The target is precorrin-2 dehydrogenase from Pediococcus claussenii, possibly a single domain of it.

Target sequence: MYPVMLNLKNKKVVIVGGGMVAARKLRGLQSENAQITIISPQVDFEINPNKVRWIKADYLPELTKDADIVFACTNDKAVNQMIYQDAAQHQWINNVSNKESSDLYNVSVVQDEAVTYAISTNGTNPALAKKTRIRLQEFLKIKRKEE

Starting nanobody, numbered sequentially along the chain: QVQLVESGGGLVQAGGSLRLSCAASGRLDSSYDMGWFRQAQGKEREFVATIWGDNGQQYYTNSVKGRFTISRDDATNTVYLQMNSLKPEDTAIYYCAALYRYGPDSTDPADLVAYWGQGTQVTVSS

All structures and binding outcomes here are computed rather than measured.

## Trial 1

Assume p.Asp33Pro, p.Tyr102Leu and p.Pro109Ala are introduced into the starting nanobody, our first reference. Its Asp33 forms a salt bridge with target Arg27, Tyr102 contacts target Gly28 and Arg133, and Pro109 rests on target Met20. Is binding predicted to drop?

Yes, steeply, so the reference stays. The variant cannot be placed reliably on the target, leaving no contacts to explain the loss.

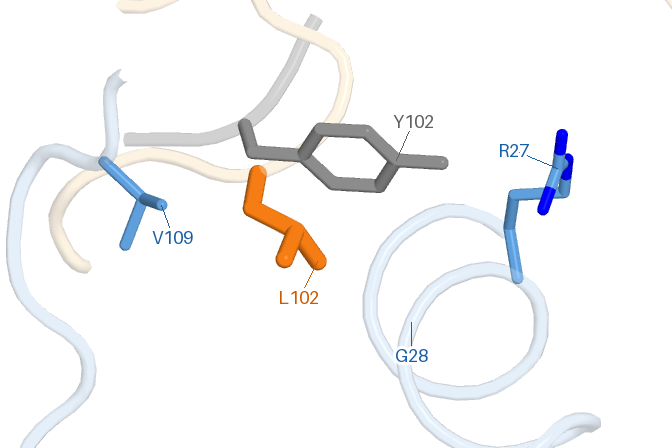
The p.Tyr102Leu swap, old side chain gray and new orange, with target Arg27, Gly28 and Val109 in blue. Dashes in these pictures mark polar contacts in a single prediction; the text follows the consensus of the predictions, so the two can differ.

## Trial 2

Binder Asp105 pairs with target Lys25, hydrogen-bonds to Asn94 and lies against Val96 and Tyr105, while binder Ala110 grazes target Lys130. What's the likely effect of p.Asp105Trp with p.Ala110Ser?

A predicted loss in binding, and neither swap is kept. Trp105 lies against target Val21, Lys25, Val96 and Tyr105, and Ser110 gains a backbone hydrogen bond to target Lys130. The ring's bulk probably cannot replace the aspartate's salt bridge and hydrogen bond.

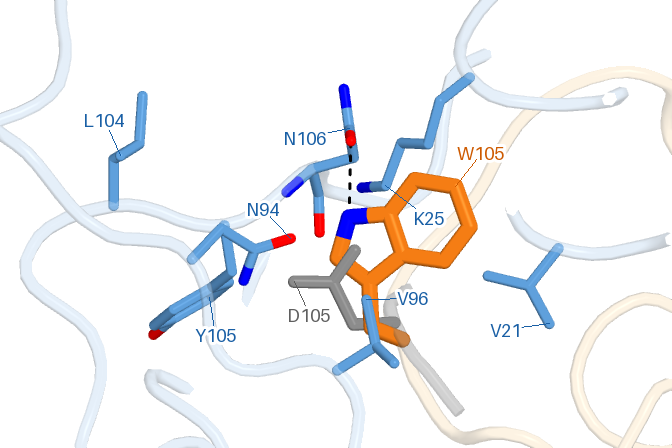
The p.Asp105Trp swap among target Val21, Lys25, Asn94 and Val96.

## Trial 3

Binder Tyr100 leans on target Arg133, and binder Ala114 just reaches target Ile134. For the variant with p.Tyr100Glu and p.Ala114Asp, which way does binding move, if at all?

Upward: predicted binding improves, and this becomes the reference. Both new carboxylates form salt bridges with target Arg133, and Asp114 settles against target Ile134. Binder Glu100 and Arg101 gain backbone hydrogen bonds to target Arg24, while Tyr102 loses its bond to Arg133. Pairing the positive charge of Arg133 plausibly helps, though neither swap can be credited alone.

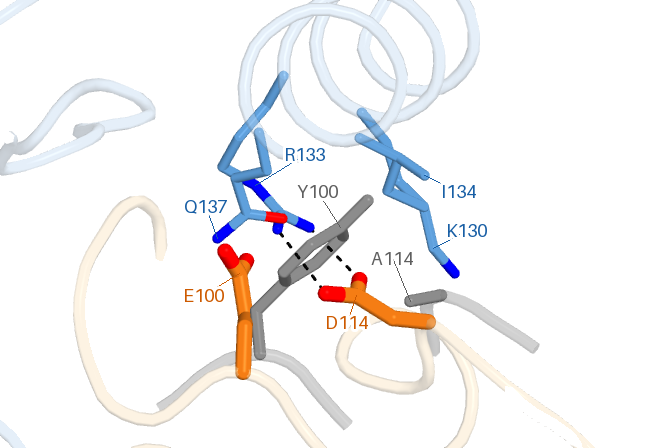
The p.Tyr100Glu and p.Ala114Asp swaps beside target Arg133 and Ile134.

## Trial 4

The binder's own Arg27 skims target Lys141, and its Tyr115 skims target Ile134 and Glu138. Binder Arg101 makes backbone hydrogen bonds to target Arg24 and Arg27, close to the latter's like charge. Briefly: what do p.Arg27Asp, p.Arg101Gln and p.Tyr115Arg do to binding?

Little or nothing, by prediction, so the reference stands. Asp27 rests on target Lys141, Arg115 stays peripheral, and Gln101 keeps both backbone bonds. Removing the charge repulsion brings no evident benefit in this combination.

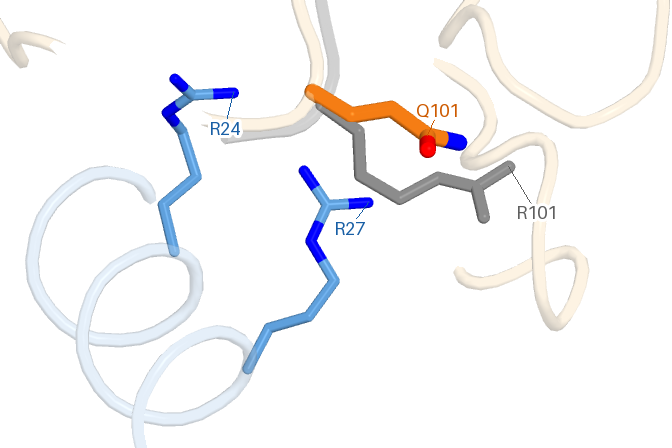
The p.Arg101Gln swap with target Arg24 and Arg27.

## Trial 5

Binder Arg27 brushes target Lys141, Gln57 lies on target Phe45, and Tyr102 now only grazes target Arg24 and Gly28. Should you worry that p.Arg27Tyr, p.Gln57Phe and p.Tyr102Asp might wreck binding?

No, they are predicted to enhance it, and all three enter the reference. Asp102 makes a backbone-to-backbone hydrogen bond with Val109 in a target strand, Phe57 meets target Phe45, and Tyr27 stays marginal. Binder Tyr59 and Glu100 gain hydrogen bonds to target Asp44 and Ser108, respectively. The aromatic pairing and the bond to the strand may both contribute.

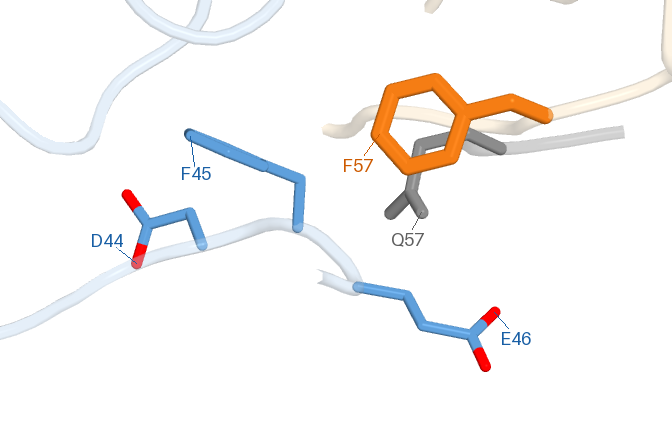
The p.Gln57Phe swap near target Asp44, Phe45 and Glu46.

## Trial 6

Assume p.Tyr59Asn, p.Asp105Ser and p.Thr107Ile are introduced. In CDR2, Tyr59 covers target Gly19, Met20 and Asp44. In CDR3, Asp105 bonds to target Lys25, Asn94 and Asn106, and Thr107 sits on target Val96 and Ser97. Is binding predicted to drop?

Yes, and the swaps are set aside. Asn59 hardly reaches the target, Ser105 offers target Lys25 a hydrogen bond instead of a salt bridge, and Ile107 keeps only target Ser97. Binder Asp102 also loses its strand bond. Losing a ring and a charge probably loosens both loops.

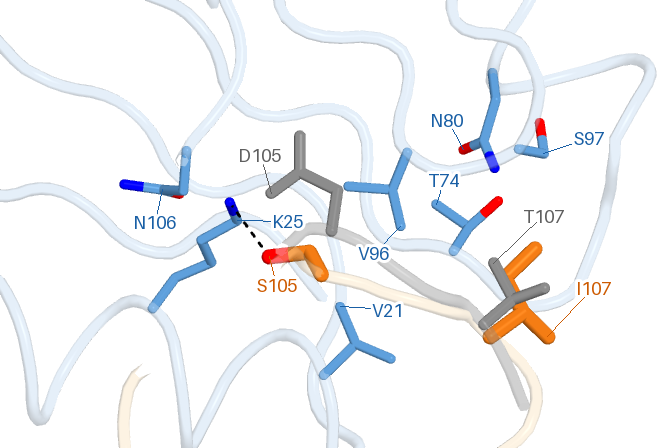
The p.Asp105Ser and p.Thr107Ile swaps with target Lys25, Val96, Ser97 and Asn106.

## Trial 7

Binder Arg101 lies along target Arg27, Thr107 touches target Val96 and Ser97, and Val113 has a backbone hydrogen bond to target Lys130. What's the likely effect of p.Arg101Ala, p.Thr107Arg and p.Val113Ile?

A large predicted loss, leaving the reference unchanged. The backbone bonds at binder positions 101 and 113 survive, but Ala101 no longer rests against target Arg27, and Arg107 lands beside target Lys77. Repulsion from that lysine is a plausible contributor.

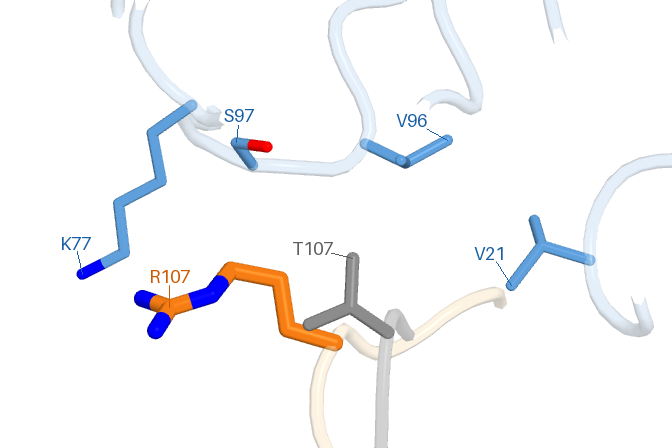
The p.Thr107Arg swap with target Lys77, Val96 and Ser97.

## Trial 8

Binder Asp33 pairs with target Arg27, Asp102 bonds to the backbone of target Val109, and Ser106 brushes target Val21. In which direction, if any, do p.Asp33Gly, p.Asp102Ser and p.Ser106Asn shift binding?

Sharply downward in the prediction, so none is kept. Asn106 gains hydrogen bonds to the target backbone at Val96 and Ser97, but Gly33 has no stable contact and Ser102 loses the strand bond. Binder Trp52 also slips off target Ala23 and Arg24. These losses seem to outweigh the new bonds.

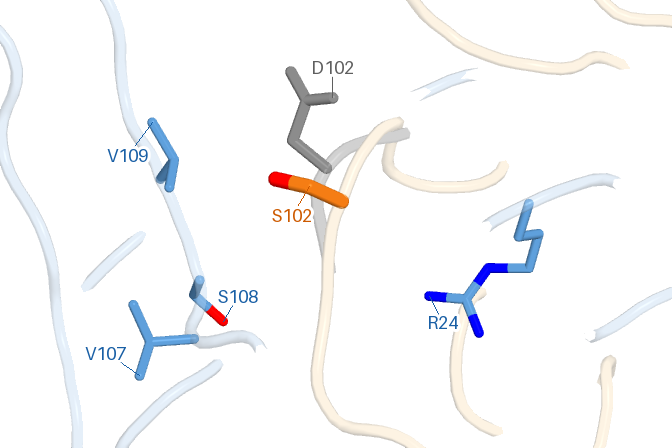
The p.Asp102Ser swap beside target Val107, Ser108 and Val109.

## Trial 9

Binder Asp102 holds target Val109, Gly103 lightly touches target Arg24 and residues 106 to 108, and Thr107 meets target Val96 and Ser97. In brief, what do p.Asp102Glu, p.Gly103Gln and p.Thr107Tyr do to binding?

They are predicted to impair it, and the reference holds. Gln103 hydrogen-bonds to target Arg24 and Arg133, and Tyr107 lies on target Asn75 and Ser97. However, Glu102 lacks the strand bond, and binder Asp105 loses its bonds to target Asn94 and Asn106. The larger side chains may displace CDR3.

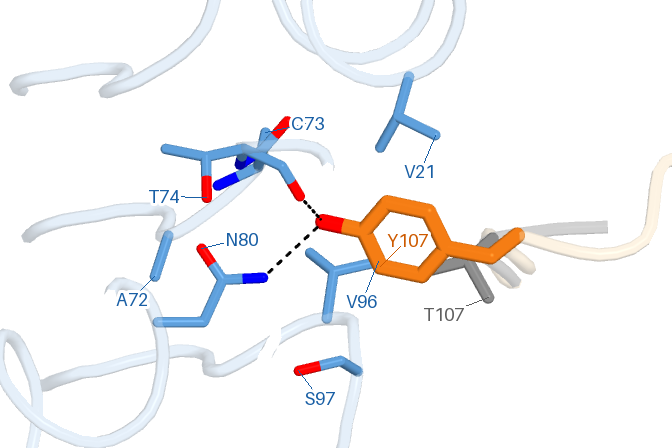
The p.Thr107Tyr swap near target Thr74, Val96 and Ser97.

## Trial 10

Binder Trp52 spans Ala23, Arg24 and Arg27 on a target helix, while Thr107 rests on target Val96 and Ser97. Is there reason to fear p.Trp52Tyr with p.Thr107Asp?

Yes, binding is predicted to worsen greatly, and both are dropped. Tyr52 retains only target Arg27, Asp107 makes only glancing contacts, and CDR3 loses bonds to target Asn106 and Val109. The smaller ring probably covers the helix less well, though the aspartate may share the blame.

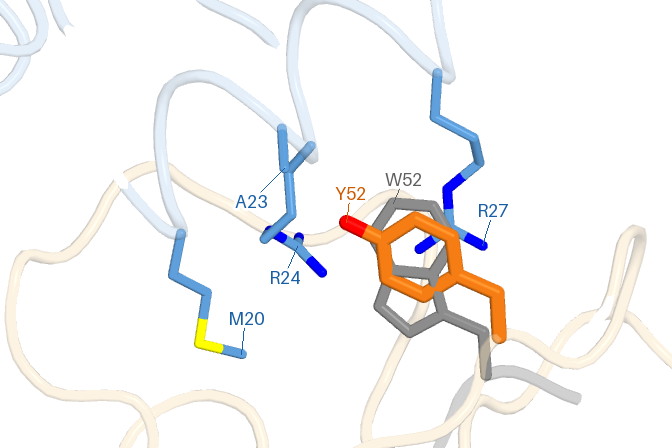
The p.Trp52Tyr swap with target Ala23, Arg24 and Arg27.

## Trial 11

Suppose p.Phe57Leu, p.Tyr59Gly and p.Leu112Val are made. Binder Phe57 touches target Phe45, Tyr59 covers target Gly19, Met20 and Asp44, and Leu112 leans on target Arg24. Is binding predicted to fall?

Yes, by a lot, so the reference remains. Leu57 shifts to target Glu46, Gly59 scarcely makes contact, and Val112 keeps target Arg24 while Trp52 loses it. Stripping two aromatic rings from CDR2 likely removes too much contact surface.

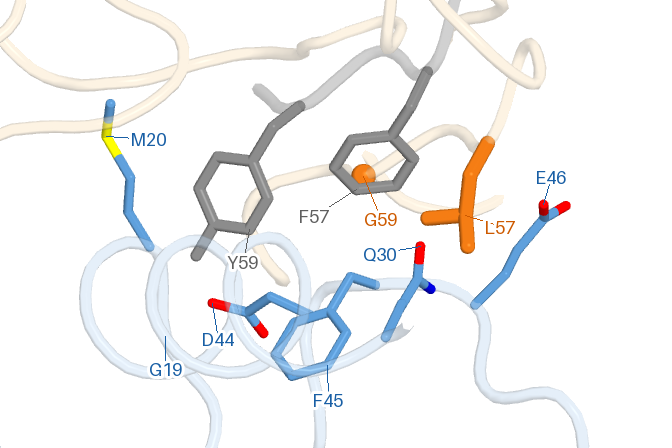
The p.Tyr59Gly and p.Phe57Leu swaps with target Met20, Asp44, Phe45 and Glu46.

## Trial 12

Binder Asp54 forms a salt bridge with target Arg27, and Tyr59 hydrogen-bonds to target Asp44 while covering Gly19 and Met20. What's the likely effect of p.Asp54Asn with p.Tyr59Val?

A large loss in predicted binding, and neither carries forward. Neutral Asn54 only grazes target Arg27, and Val59 keeps just target Met20. Both the missing charge and the missing tyrosine could matter.

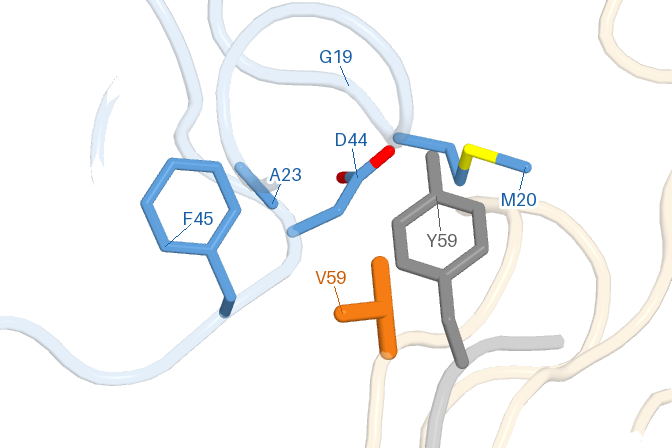
The p.Tyr59Val swap near target Gly19, Met20 and Asp44.

## Trial 13

Binder Glu100 bonds to target Ser108 and Arg133, Ala110 has no lasting contact, and Leu112 rests on target Arg24. For p.Glu100Tyr, p.Ala110Glu and p.Leu112Tyr together, what is the direction of any change?

Upward: modelled binding improves, giving a new reference. The restored Tyr100 lies on target Arg133 and hydrogen-bonds to the backbone of target Val109. Tyr112 stays on target Arg24, and Glu110 finds no steady partner. Binder Lys65 gains a salt bridge with target Asp44, and Asp105 adds a backbone bond with target Asn106. With binder Asp114 already pairing with Arg133, a second acid may be dispensable.

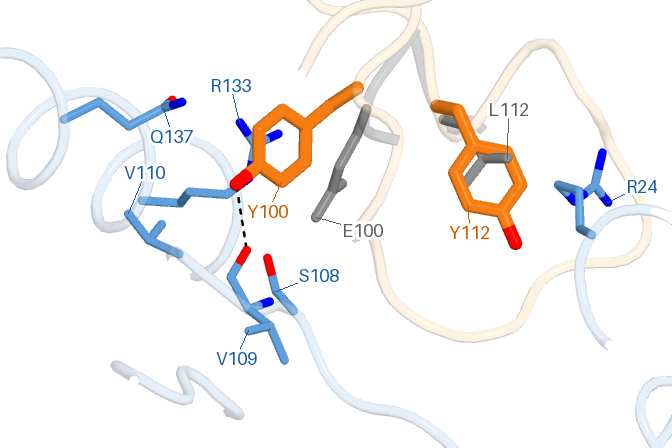
The p.Glu100Tyr and p.Leu112Tyr swaps with target Arg24, Val109 and Arg133.

## Trial 14

Binder Phe57 meets target Phe45, Arg101 lies along target Arg27, and Ser106 has a backbone hydrogen bond to target Arg24. Briefly: how do p.Phe57Tyr, p.Arg101Gln and p.Ser106Asp affect binding?

They weaken it in the prediction and are discarded. Tyr57 moves to target Glu46, Gln101 adds a backbone bond to target Arg24, and Asp106 loses its own. Since Gln101 was tolerated in trial 4, the other two swaps are likelier causes.

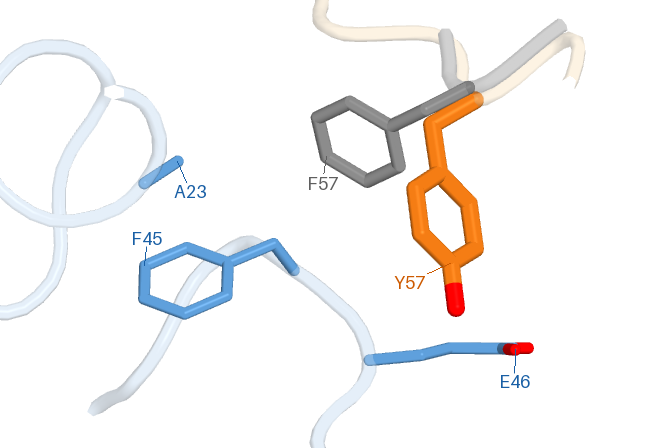
The p.Phe57Tyr swap beside target Phe45 and Glu46.

## Trial 15

Binder Trp52 covers target Ala23, Arg24 and Arg27, Arg101 also touches that Arg27, and Pro109 has no stable partner. Should p.Trp52Tyr, p.Arg101Gln and p.Pro109Phe worry you?

Yes, predicted binding is far weaker, so the reference stays. Phe109 reaches target Met20 and Gln101 bonds to target Arg24, but Tyr52 again holds only target Arg27. Binder Asp105 loses its hydrogen bonds to target Asn94 and Asn106, suggesting a disturbance beyond the swapped positions.

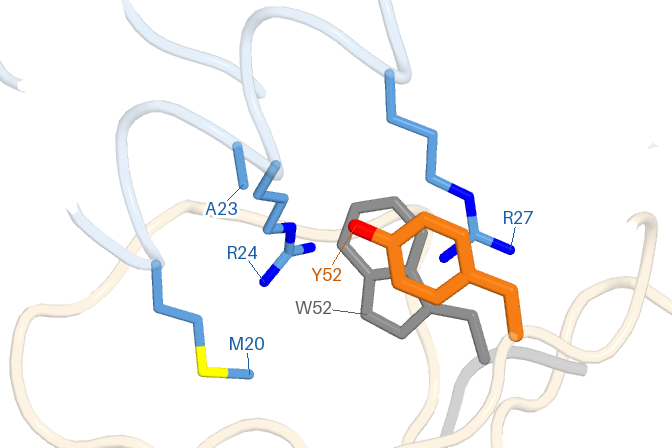
The p.Trp52Tyr swap among target Met20, Ala23, Arg24 and Arg27.

## Trial 16

Assume p.Trp52Tyr comes with p.Ser106Asp instead. Binder Trp52 spans the same three helix residues, and Ser106 has its backbone bond to target Arg24. Is binding predicted to drop?

Yes, and neither swap is retained. Tyr52 keeps only target Arg27, Asp106 skims target Val21 and Lys99, and binder Asp105 trades its hydrogen bonds for a salt bridge with target Arg24. The recurring loss of helix contact implicates Tyr52, although it is never tested alone.

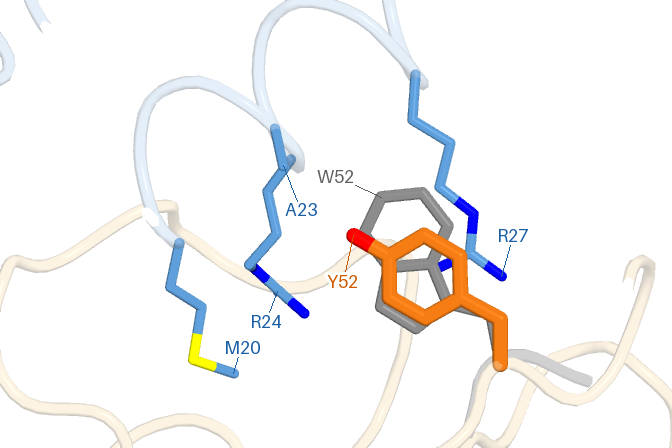
The p.Trp52Tyr swap beside target Ala23, Arg24 and Arg27.

## What the target favors

The best design comes from trial 13 and is predicted to bind far better than the start. It carries p.Arg27Tyr, p.Gln57Phe, p.Tyr102Asp, p.Ala110Glu, p.Leu112Tyr and p.Ala114Asp.

Final sequence: QVQLVESGGGLVQAGGSLRLSCAASGYLDSSYDMGWFRQAQGKEREFVATIWGDNGFQYYTNSVKGRFTISRDDATNTVYLQMNSLKPEDTAIYYCAALYRDGPDSTDPEDYVDYWGQGTQVTVSS

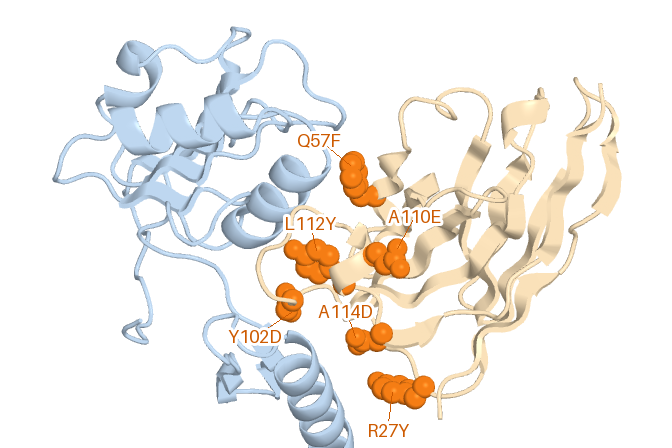
The final complex, target pale blue and binder pale orange, with side chains that differ from the start as orange spheres.

Because swaps always come in groups, preferences at single positions are inferences. The predictions favor binder acids facing the target's basic residues: Asp33 and Asp54 at Arg27, Asp105 at Lys25, and Asp114 at Arg133. They also favor aromatic rings in CDR2, with Trp52 across the target helix, Phe57 on target Phe45, and Tyr59 on target Met20 and Asp44. In CDR3, they favor Tyr100 and Asp102 bonding to the backbone of target Val109, Tyr112 on target Arg24, and a compact Thr107 against target Val96 and Ser97.

The predictions argue against shrinking the CDR2 rings, neutralizing the acids at binder positions 33, 54 and 105, or putting bulk or charge at binder position 107. New contacts seem not to compensate when CDR3 loses its hydrogen bonds to the target backbone at Asn106 and Val109.